A Walk Through One Binder Design Run Against a HotDog ACOT-Type Domain

The target is a HotDog ACOT-type domain-containing protein from a Myxococcales bacterium.

Target sequence: MDDVLKSLLKQGFERCHRHIIMYPDLNAQGRLFGGRLLEWIDIAVAGFVFDRTGTRDIVTVRFGEVIFEAPGEVNDVAEIWCRLMRIGGSSIQVEARVMVDPGADKRRHLICRSDVTFVHIGSDGRSTPWTEKMRQRALEVRS

Starting binder, a minibinder of 77 residues: DDVWVLPQAPDERGNRWQFIVAERDGRVRYSVRNLNSGSQASVDASDPRRAVIEHEGVRFRFRRLSPDEFEVTMTPR

Predicted starting complex, target first:
Amino acid sequence: MDDVLKSLLKQGFERCHRHIIMYPDLNAQGRLFGGRLLEWIDIAVAGFVFDRTGTRDIVTVRFGEVIFEAPGEVNDVAEIWCRLMRIGGSSIQVEARVMVDPGADKRRHLICRSDVTFVHIGSDGRSTPWTEKMRQRALEVRS
Amino acid sequence: DDVWVLPQAPDERGNRWQFIVAERDGRVRYSVRNLNSGSQASVDASDPRRAVIEHEGVRFRFRRLSPDEFEVTMTPR
Repeated sequence: MDDVLKSLLKQGFERCHRHIIMYPDLNAQGRLFGGRLLEWIDIAVAGFVFDRTGTRDIVTVRFGEVIFEAPGEVNDVAEIWCRLMRIGGSSIQVEARVMVDPGADKRRHLICRSDVTFVHIGSDGRSTPWTEKMRQRALEVRS
Repeated sequence: DDVWVLPQAPDERGNRWQFIVAERDGRVRYSVRNLNSGSQASVDASDPRRAVIEHEGVRFRFRRLSPDEFEVTMTPR
């Protein structure tokens, strides 16, 4: 069993997305393009929030500090791991860790870490408080 | 109301602990939950920047480092 996976699970992370790094995802240096990675993080975290809150009515308002720890290479599998950091009145903040599974019995390693904040929106597109049901669902202990 | 879910941590016996900080109107409540047994303990902090909880033979010390950042340490008793 991969000790890195056990550690992420013990810290409360949940794997939300797996994506193969392919040639269209690379920059001129042959490395995973940072902008593409941010897009994957945003999408994966949004899916996590949909599941945790039970609503799709959210919008991304902030990426926190984004730290690129290592490059991703073509044919690596990027895995986006998420955990809830905070829920406010109308906002939710999620920590993201991007791991790479390089295959061939090599160890997974961290390539990026960040956090993303979403805001709950009403039918008029303006921010609106989470309902009590949404808050309760988001805070339920999972597993 | 703001609720922070701090990183989980294991104790020496292999229990996984969840740590929750809730703030409402300047009042702060610190909580620990044993995810294996479901037991929990909480304290309404007299000083919102720190608290100590003793539960199941473990001392949990909380310290608020900034408005959105907390530290928790565990020591056996």

Every structure and every outcome described here was computed by a structure prediction model, and none has been tested in the laboratory.

The first step put isoleucine in place of Val5, with the starting binder as the parent sequence. Val5 sits on the binder's first strand, where its side chain lay against the target's Leu84 and its backbone paired with the backbone of the target's Met85. The edit was expected to leave the complex with the target about unchanged, so the parent sequence stayed as it was. In the model, Ile5 kept both of those contacts and also reached the target's Leu139. Both residues are greasy and similar in size, which probably explains why one served about as well as the other; the extra contact brought no clear predicted gain.

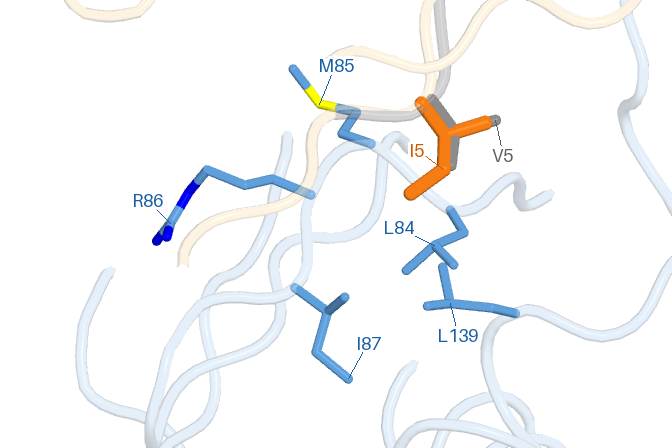
Isoleucine in place of the binder's Val5 (old side chain gray, new one orange), with the target's Leu84, Met85, Arg86, Ile87 and Leu139 in blue. Here and below, any dashes link polar atoms that lie close in one sampled model; a bond that most other predictions lack is treated as absent in the text.

The second step put proline in place of Val3, two residues earlier on the same strand. Val3 joined its backbone to that of the target's Ile87 through a hydrogen bond, and its side chain rested on the target's Leu139. The complex formed by the target and the binder bearing proline was likely far looser than with the parent sequence, and the edit was dropped. The model could no longer settle on a trustworthy placement for the binder, so there are no new contacts to read. A likely reason is that proline has no backbone N–H to offer for hydrogen bonding and fits poorly in a strand.

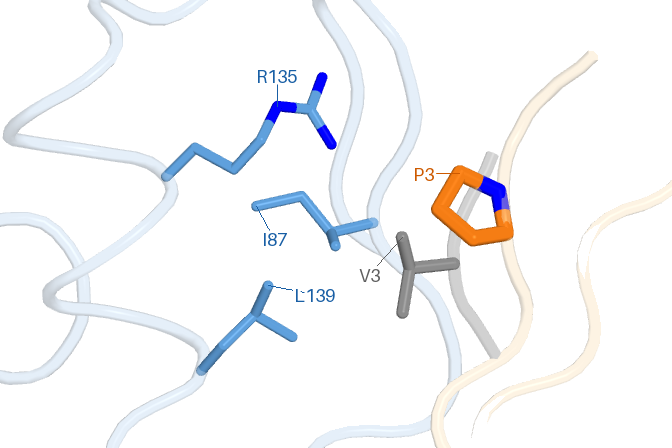
Proline in place of the binder's Val3, with the target's Ile87, Arg135 and Leu139.

The third step returned to position 5 and put lysine in place of Val5. The parent sequence still had valine there, against the target's Leu84 and paired through its backbone with Met85. Predicted binding affinity following this edit turned out much lower, and valine was kept. Once again the model gave no dependable pose. The probable cause is the positive charge: lysine is a poor partner for a greasy residue such as Leu84, whereas isoleucine, at the same position, was tolerated.

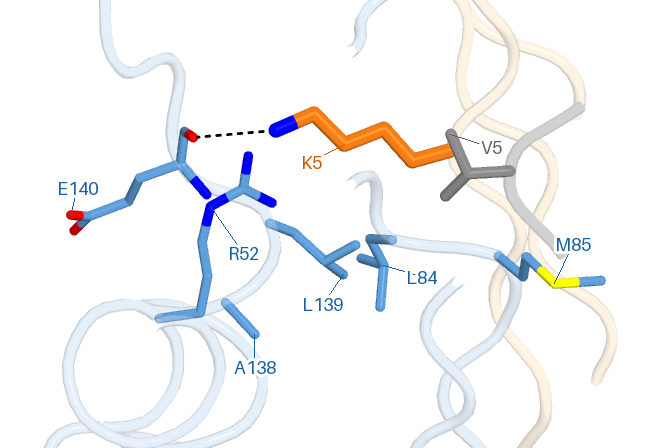
Lysine in place of the binder's Val5, with the target's Arg52, Leu84, Met85, Ala138, Leu139 and Glu140.

The fourth step put tyrosine in place of Asp1, in the loose stretch at the very start of the binder. Asp1 made only glancing contact with the target's Ile87, Gly88, Gly89 and Arg135. In silico, tyrosine here should not alter affinity for the target to any clear degree, and the parent sequence was unchanged. Tyr1 was modelled lying against Arg135, with its backbone hydrogen-bonded to that residue. These contacts look like an improvement on paper, yet the prediction did not reward them, perhaps because the end of a chain is flexible.

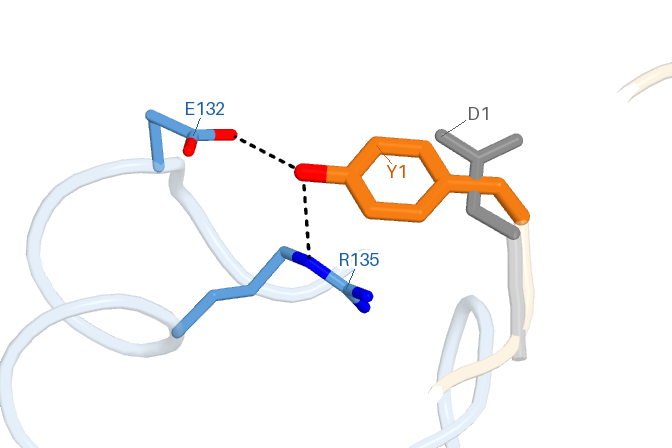
Tyrosine in place of the binder's Asp1, with the target's Glu132 and Arg135.

The fifth step put asparagine in place of Arg16, on the binder's third strand. Arg16 came near the target's Leu9 and Lys10 but made little of either. The edit was expected to strengthen the complex with the target by a wide margin, and it was carried forward, so the parent sequence now had Asn16. In the new model the side chain of Asn16 formed a hydrogen bond to the backbone of Lys10. The binder's Gln8, which had not been edited, also gained a side-chain hydrogen bond to the backbone of Lys10. Part of the benefit may come from removing a positive charge that sat close to the positively charged Lys10.

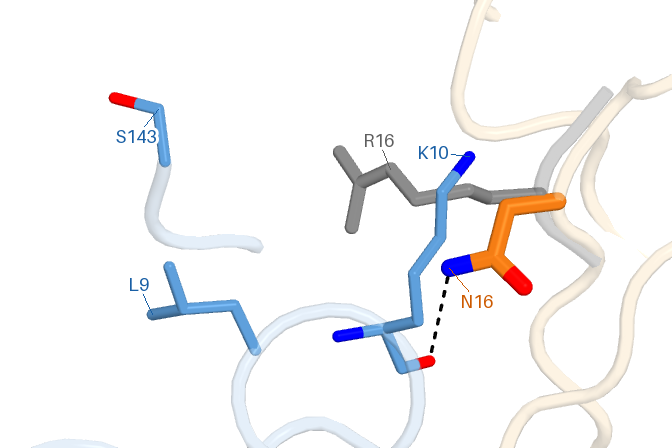
Asparagine in place of the binder's Arg16, with the target's Leu9, Lys10 and Ser143.

The sixth step put alanine in place of Val5. In the new parent sequence, Val5 still lay on the target's Leu84 and paired through its backbone with Met85. The complex formed by the target and the binder bearing alanine was likely looser than with the parent sequence, and valine stayed. Ala5 kept the same two contacts by name, so the list of partners alone does not account for the loss. Alanine is smaller, though, and presumably covers less of Leu84's greasy surface.

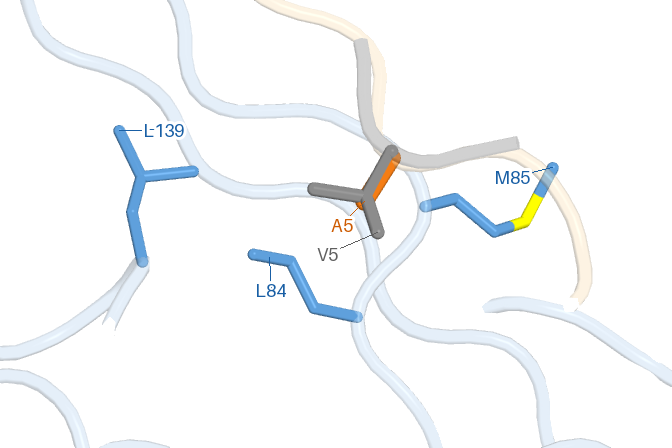
Alanine in place of the binder's Val5, with the target's Leu84, Met85 and Leu139.

The seventh step put phenylalanine in place of Asp2, on the first strand. The negatively charged Asp2 formed a salt bridge with the target's positively charged Arg86. Predicted binding affinity following this edit turned out much lower, and aspartate was retained. The salt bridge was gone, and Phe2 lay instead against the target's Gly88. The likely reason is simple: phenylalanine carries no charge to pair with Arg86, and contact with a small glycine did not make up for that.

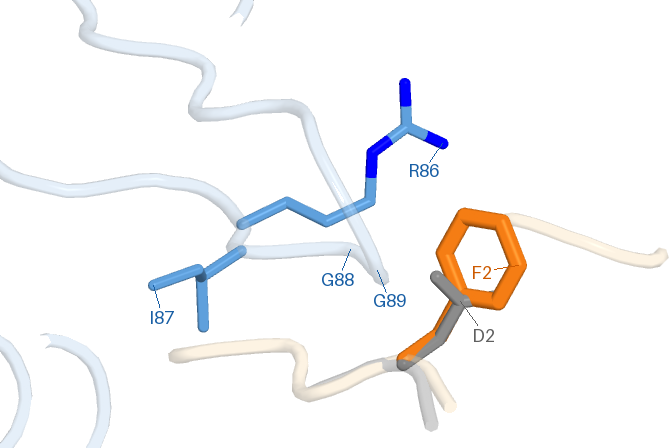
Phenylalanine in place of the binder's Asp2, with the target's Arg86, Ile87, Gly88 and Gly89.

The eighth step put glutamate in place of Trp4, also on the first strand. Trp4 spread its large aromatic side chain over the target's Arg86, the same residue that Asp2 holds by charge. In silico, glutamate here should greatly lower affinity for the target, so tryptophan remained. The model found no pose it could stand behind. Glutamate could in principle attract an arginine, but it lacks the broad aromatic surface of tryptophan, and that surface is probably what this position supplies.

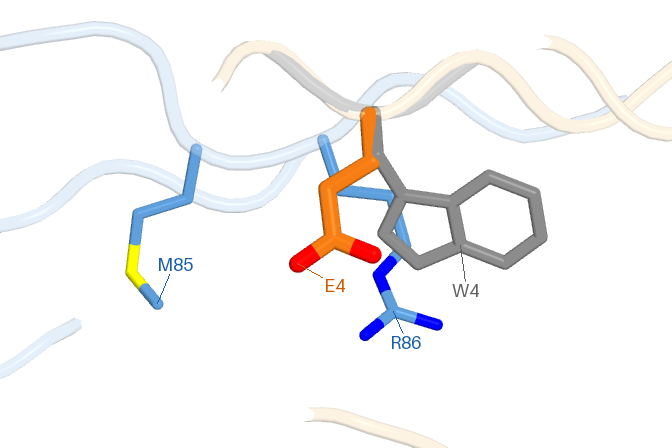
Glutamate in place of the binder's Trp4, with the target's Met85 and Arg86.

The ninth step put glutamate in place of Gln8, in the loop that follows the first strand. In the parent sequence, Gln8 used its side chain to hydrogen-bond the backbone of the target's Lys10 and also lay against Gln11 and Gly12. The edit was expected to weaken the complex with the target, and glutamine was kept. Glu8 still touched Gln11 and Gly12 and gained a backbone-to-backbone hydrogen bond with Gln11, but its side chain no longer bonded to the backbone of Lys10. Losing that bond is a plausible reason for the decline.

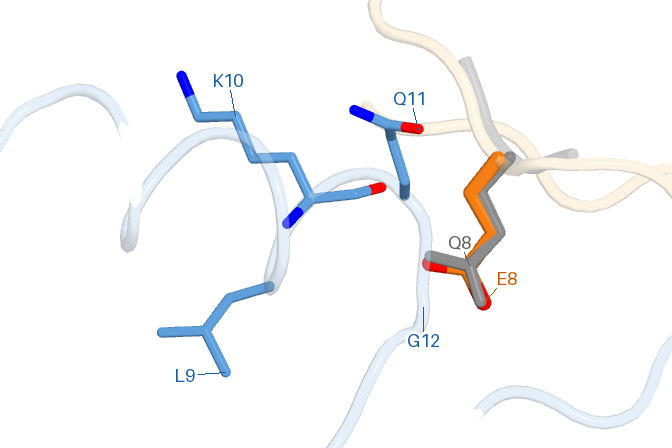
Glutamate in place of the binder's Gln8, with the target's Leu9, Lys10, Gln11 and Gly12.

The tenth step put asparagine in place of Asp1. In the current parent sequence, the backbone of Asp1 was hydrogen-bonded to the target's Arg135. The complex formed by the target and the binder bearing this edit was likely little different from the one with the parent sequence, which therefore stood. Asn1 made the same backbone bond. Because that bond does not depend on the side chain, it makes sense that removing the charge mattered little.

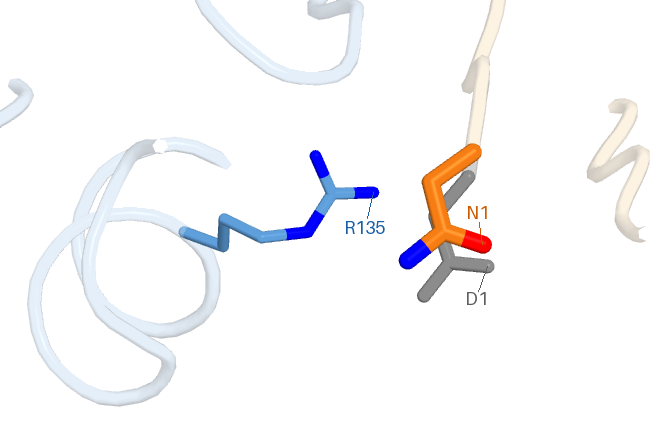
Asparagine in place of the binder's Asp1, with the target's Arg135.

The eleventh step put asparagine in place of Gln8. The glutamine's contacts were those already described: a side-chain bond to the backbone of Lys10, and packing against Gln11 and Gly12. Predicted binding affinity following this edit turned out higher, and Asn8 joined Asn16 in the parent sequence. Asn8 kept the side-chain bond to Lys10 and added a backbone-to-backbone bond with Gln11, while its contact with Gly12 dropped away. Glutamate had made the same backbone bond without the one to Lys10, so having both together may be what helped.

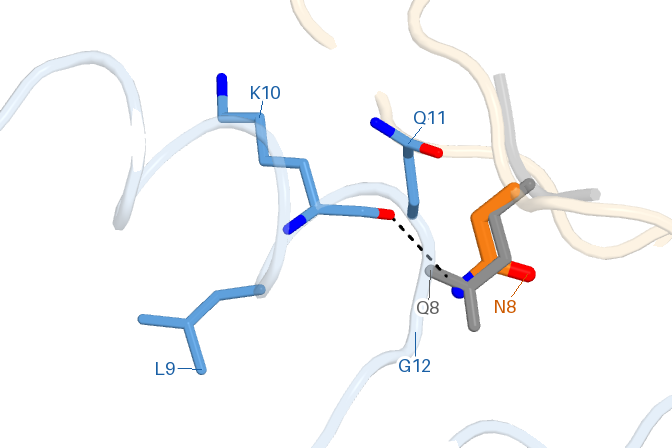
Asparagine in place of the binder's Gln8, with the target's Leu9, Lys10, Gln11 and Gly12.

The twelfth step put valine in place of Leu6, at the point where the first strand gives way to the loop. Leu6 only grazed the target's Arg83. In silico, valine here should greatly lower affinity for the target, and leucine was kept. The model did not arrive at a reliable pose. So large a drop from so small a change is not explained by the contacts; Leu6 may matter more to the binder's own fold than to the target, but that is only a guess.

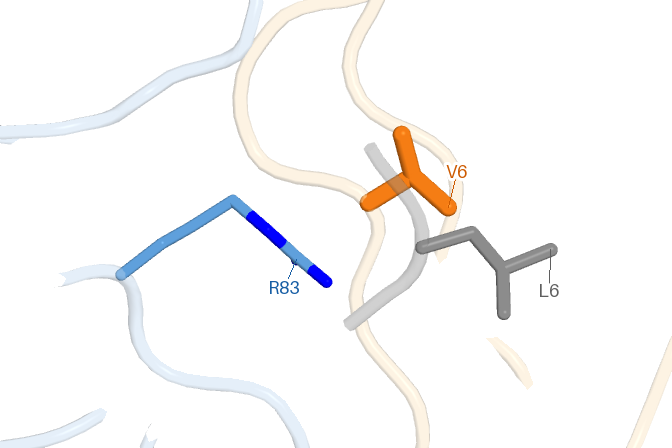
Valine in place of the binder's Leu6, laid onto the earlier design's pose, with the target's Arg83.

The thirteenth step put arginine in place of Gln18, on the third strand, two residues along from Asn16. Gln18 had only a marginal contact with the target's Val141. The edit was expected to strengthen the complex with the target, and Arg18 was carried forward. Its side chain formed a hydrogen bond to the backbone of the target's Leu139 and lay along Val141. Arginine is longer than glutamine, which probably let it reach partners that glutamine had missed.

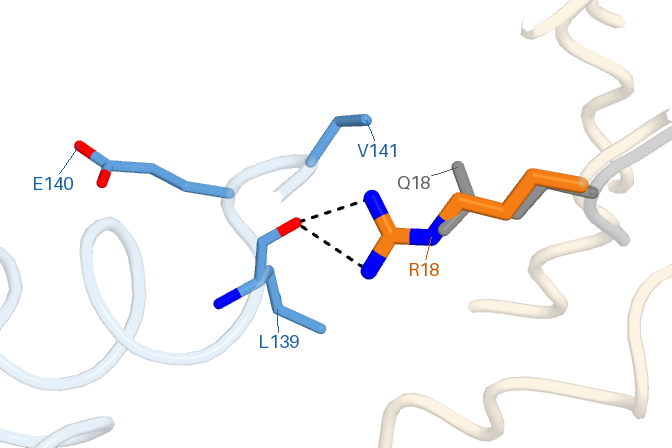
Arginine in place of the binder's Gln18, with the target's Leu139, Glu140 and Val141.

The fourteenth step put leucine in place of Asp1, whose backbone was still bonded to the target's Arg135. The complex formed by the target and the binder bearing leucine was likely about as tight as with the parent sequence, which was left alone. Leu1 lost the backbone bond but rested its side chain on Arg135. One contact seems to have stood in for the other, in keeping with the indifference this position showed to tyrosine and asparagine.

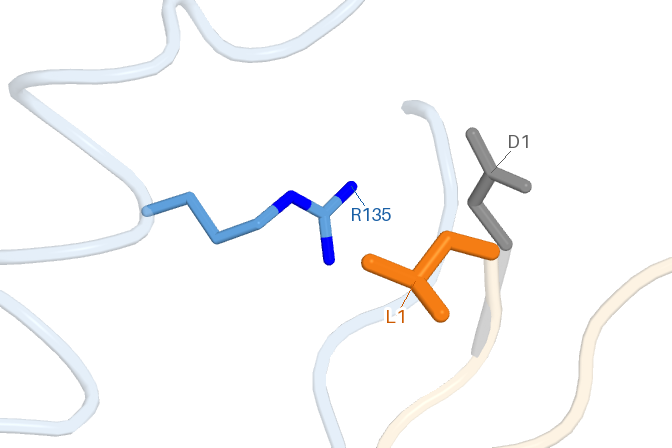
Leucine in place of the binder's Asp1, with the target's Arg135.

The fifteenth step put threonine in place of Ser46, in a loop with no lasting contact with the target. Predicted binding affinity following this edit turned out essentially unchanged, and serine stayed. Thr46 did not touch the target either. A small polar residue had replaced another, away from the interface, so little effect would be expected.

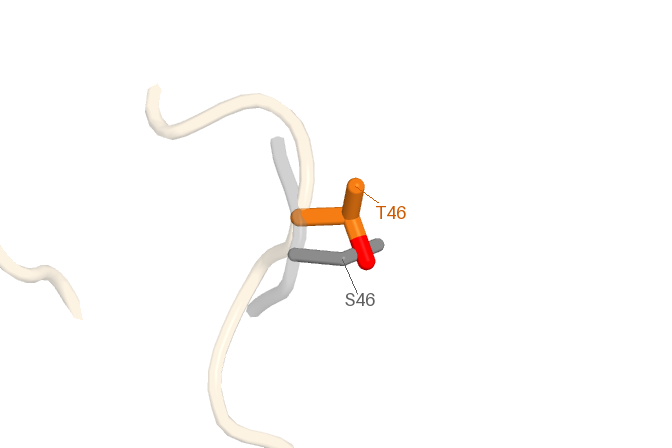
Threonine in place of the binder's Ser46, with no target residue close enough to be drawn.

The sixteenth step put tyrosine in place of Asn8. In the parent sequence as now modelled, Asn8 paired through its backbone with the target's Gln11 and packed against it; the side-chain bond to Lys10 no longer appeared. In silico, tyrosine here should lower affinity for the target, and asparagine was kept. Tyr8 lay across Lys10, Gln11 and Gly12, but the backbone bond to Gln11 was lost, as was one between the backbone of the binder's Val5 and the target's Arg83. The bulk of tyrosine may have disturbed this stretch of backbone, at a cost its wider contact did not repay.

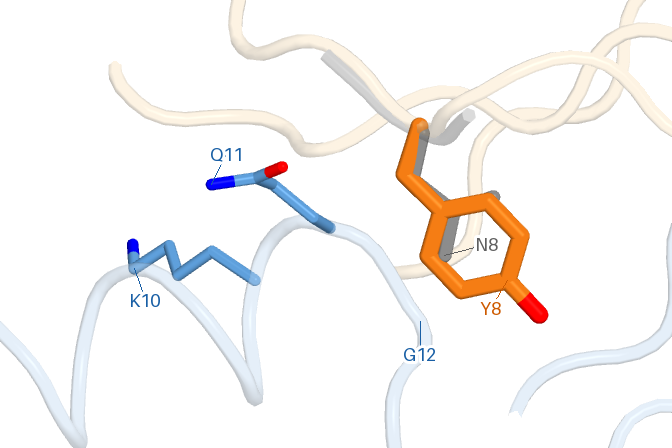
Tyrosine in place of the binder's Asn8, with the target's Lys10, Gln11 and Gly12.

The seventeenth step put tryptophan in place of Leu35, in a loop where leucine packed against the target's Val141. The edit was expected to weaken the complex with the target severely, and leucine was retained. Trp35 still lay against Val141, so the contacts do not explain the result. Tryptophan is much larger than leucine, and may simply be too big for the space.

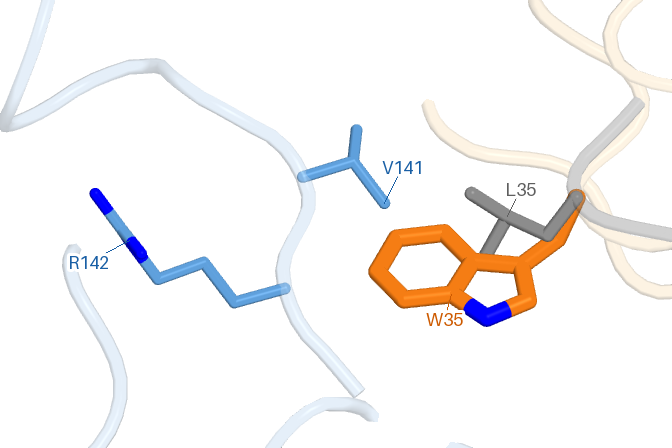
Tryptophan in place of the binder's Leu35, with the target's Val141 and Arg142.

That was the last step. The overall best was the parent sequence carrying Asn8, Asn16 and Arg18, predicted to bind far more strongly than the starting binder.

Final binder: DDVWVLPNAPDERGNNWRFIVAERDGRVRYSVRNLNSGSQASVDASDPRRAVIEHEGVRFRFRRLSPDEFEVTMTPR

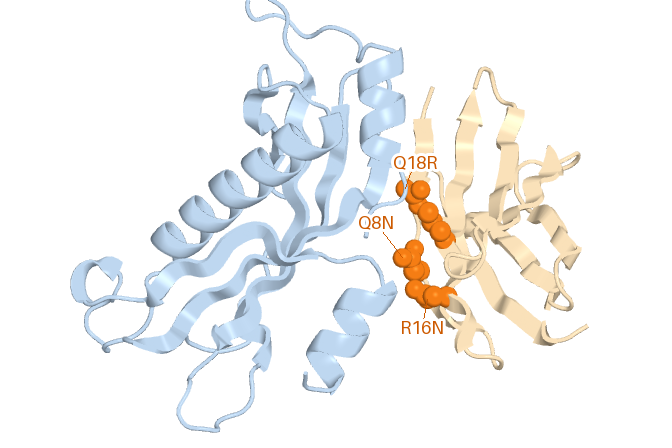
The whole final complex, with the target in pale blue, the binder in pale orange, and the side chains that differ from the start shown as orange spheres.

Taken together, the predictions favor a binder whose first strand runs along the target's strand from Leu84 to Ile87. Position 2 wants a negative charge for Arg86, and position 4 a broad aromatic side chain over the same arginine. Position 3 needs a residue that can keep its backbone bond to Ile87, which rules out proline. Position 5 wants a greasy side chain of valine's or isoleucine's size: alanine appears too small, and lysine's charge unsuitable.

Around the target's Lys10 and Gln11, the predictions favor small, neutral, polar side chains. Asparagine did well at positions 8 and 16, while glutamate and tyrosine both fell short at position 8. At position 18, a long arginine that reaches the backbone of Leu139 was favored over glutamine. Position 35 suits leucine against Val141, not tryptophan. Leucine at position 6 is best left alone, though the reason is unclear. Position 1 tolerated everything tried, so effort is better spent elsewhere. Pro7 and Arg33 also touch the target, at Arg83 and Val141, but neither was varied, so their importance remains open.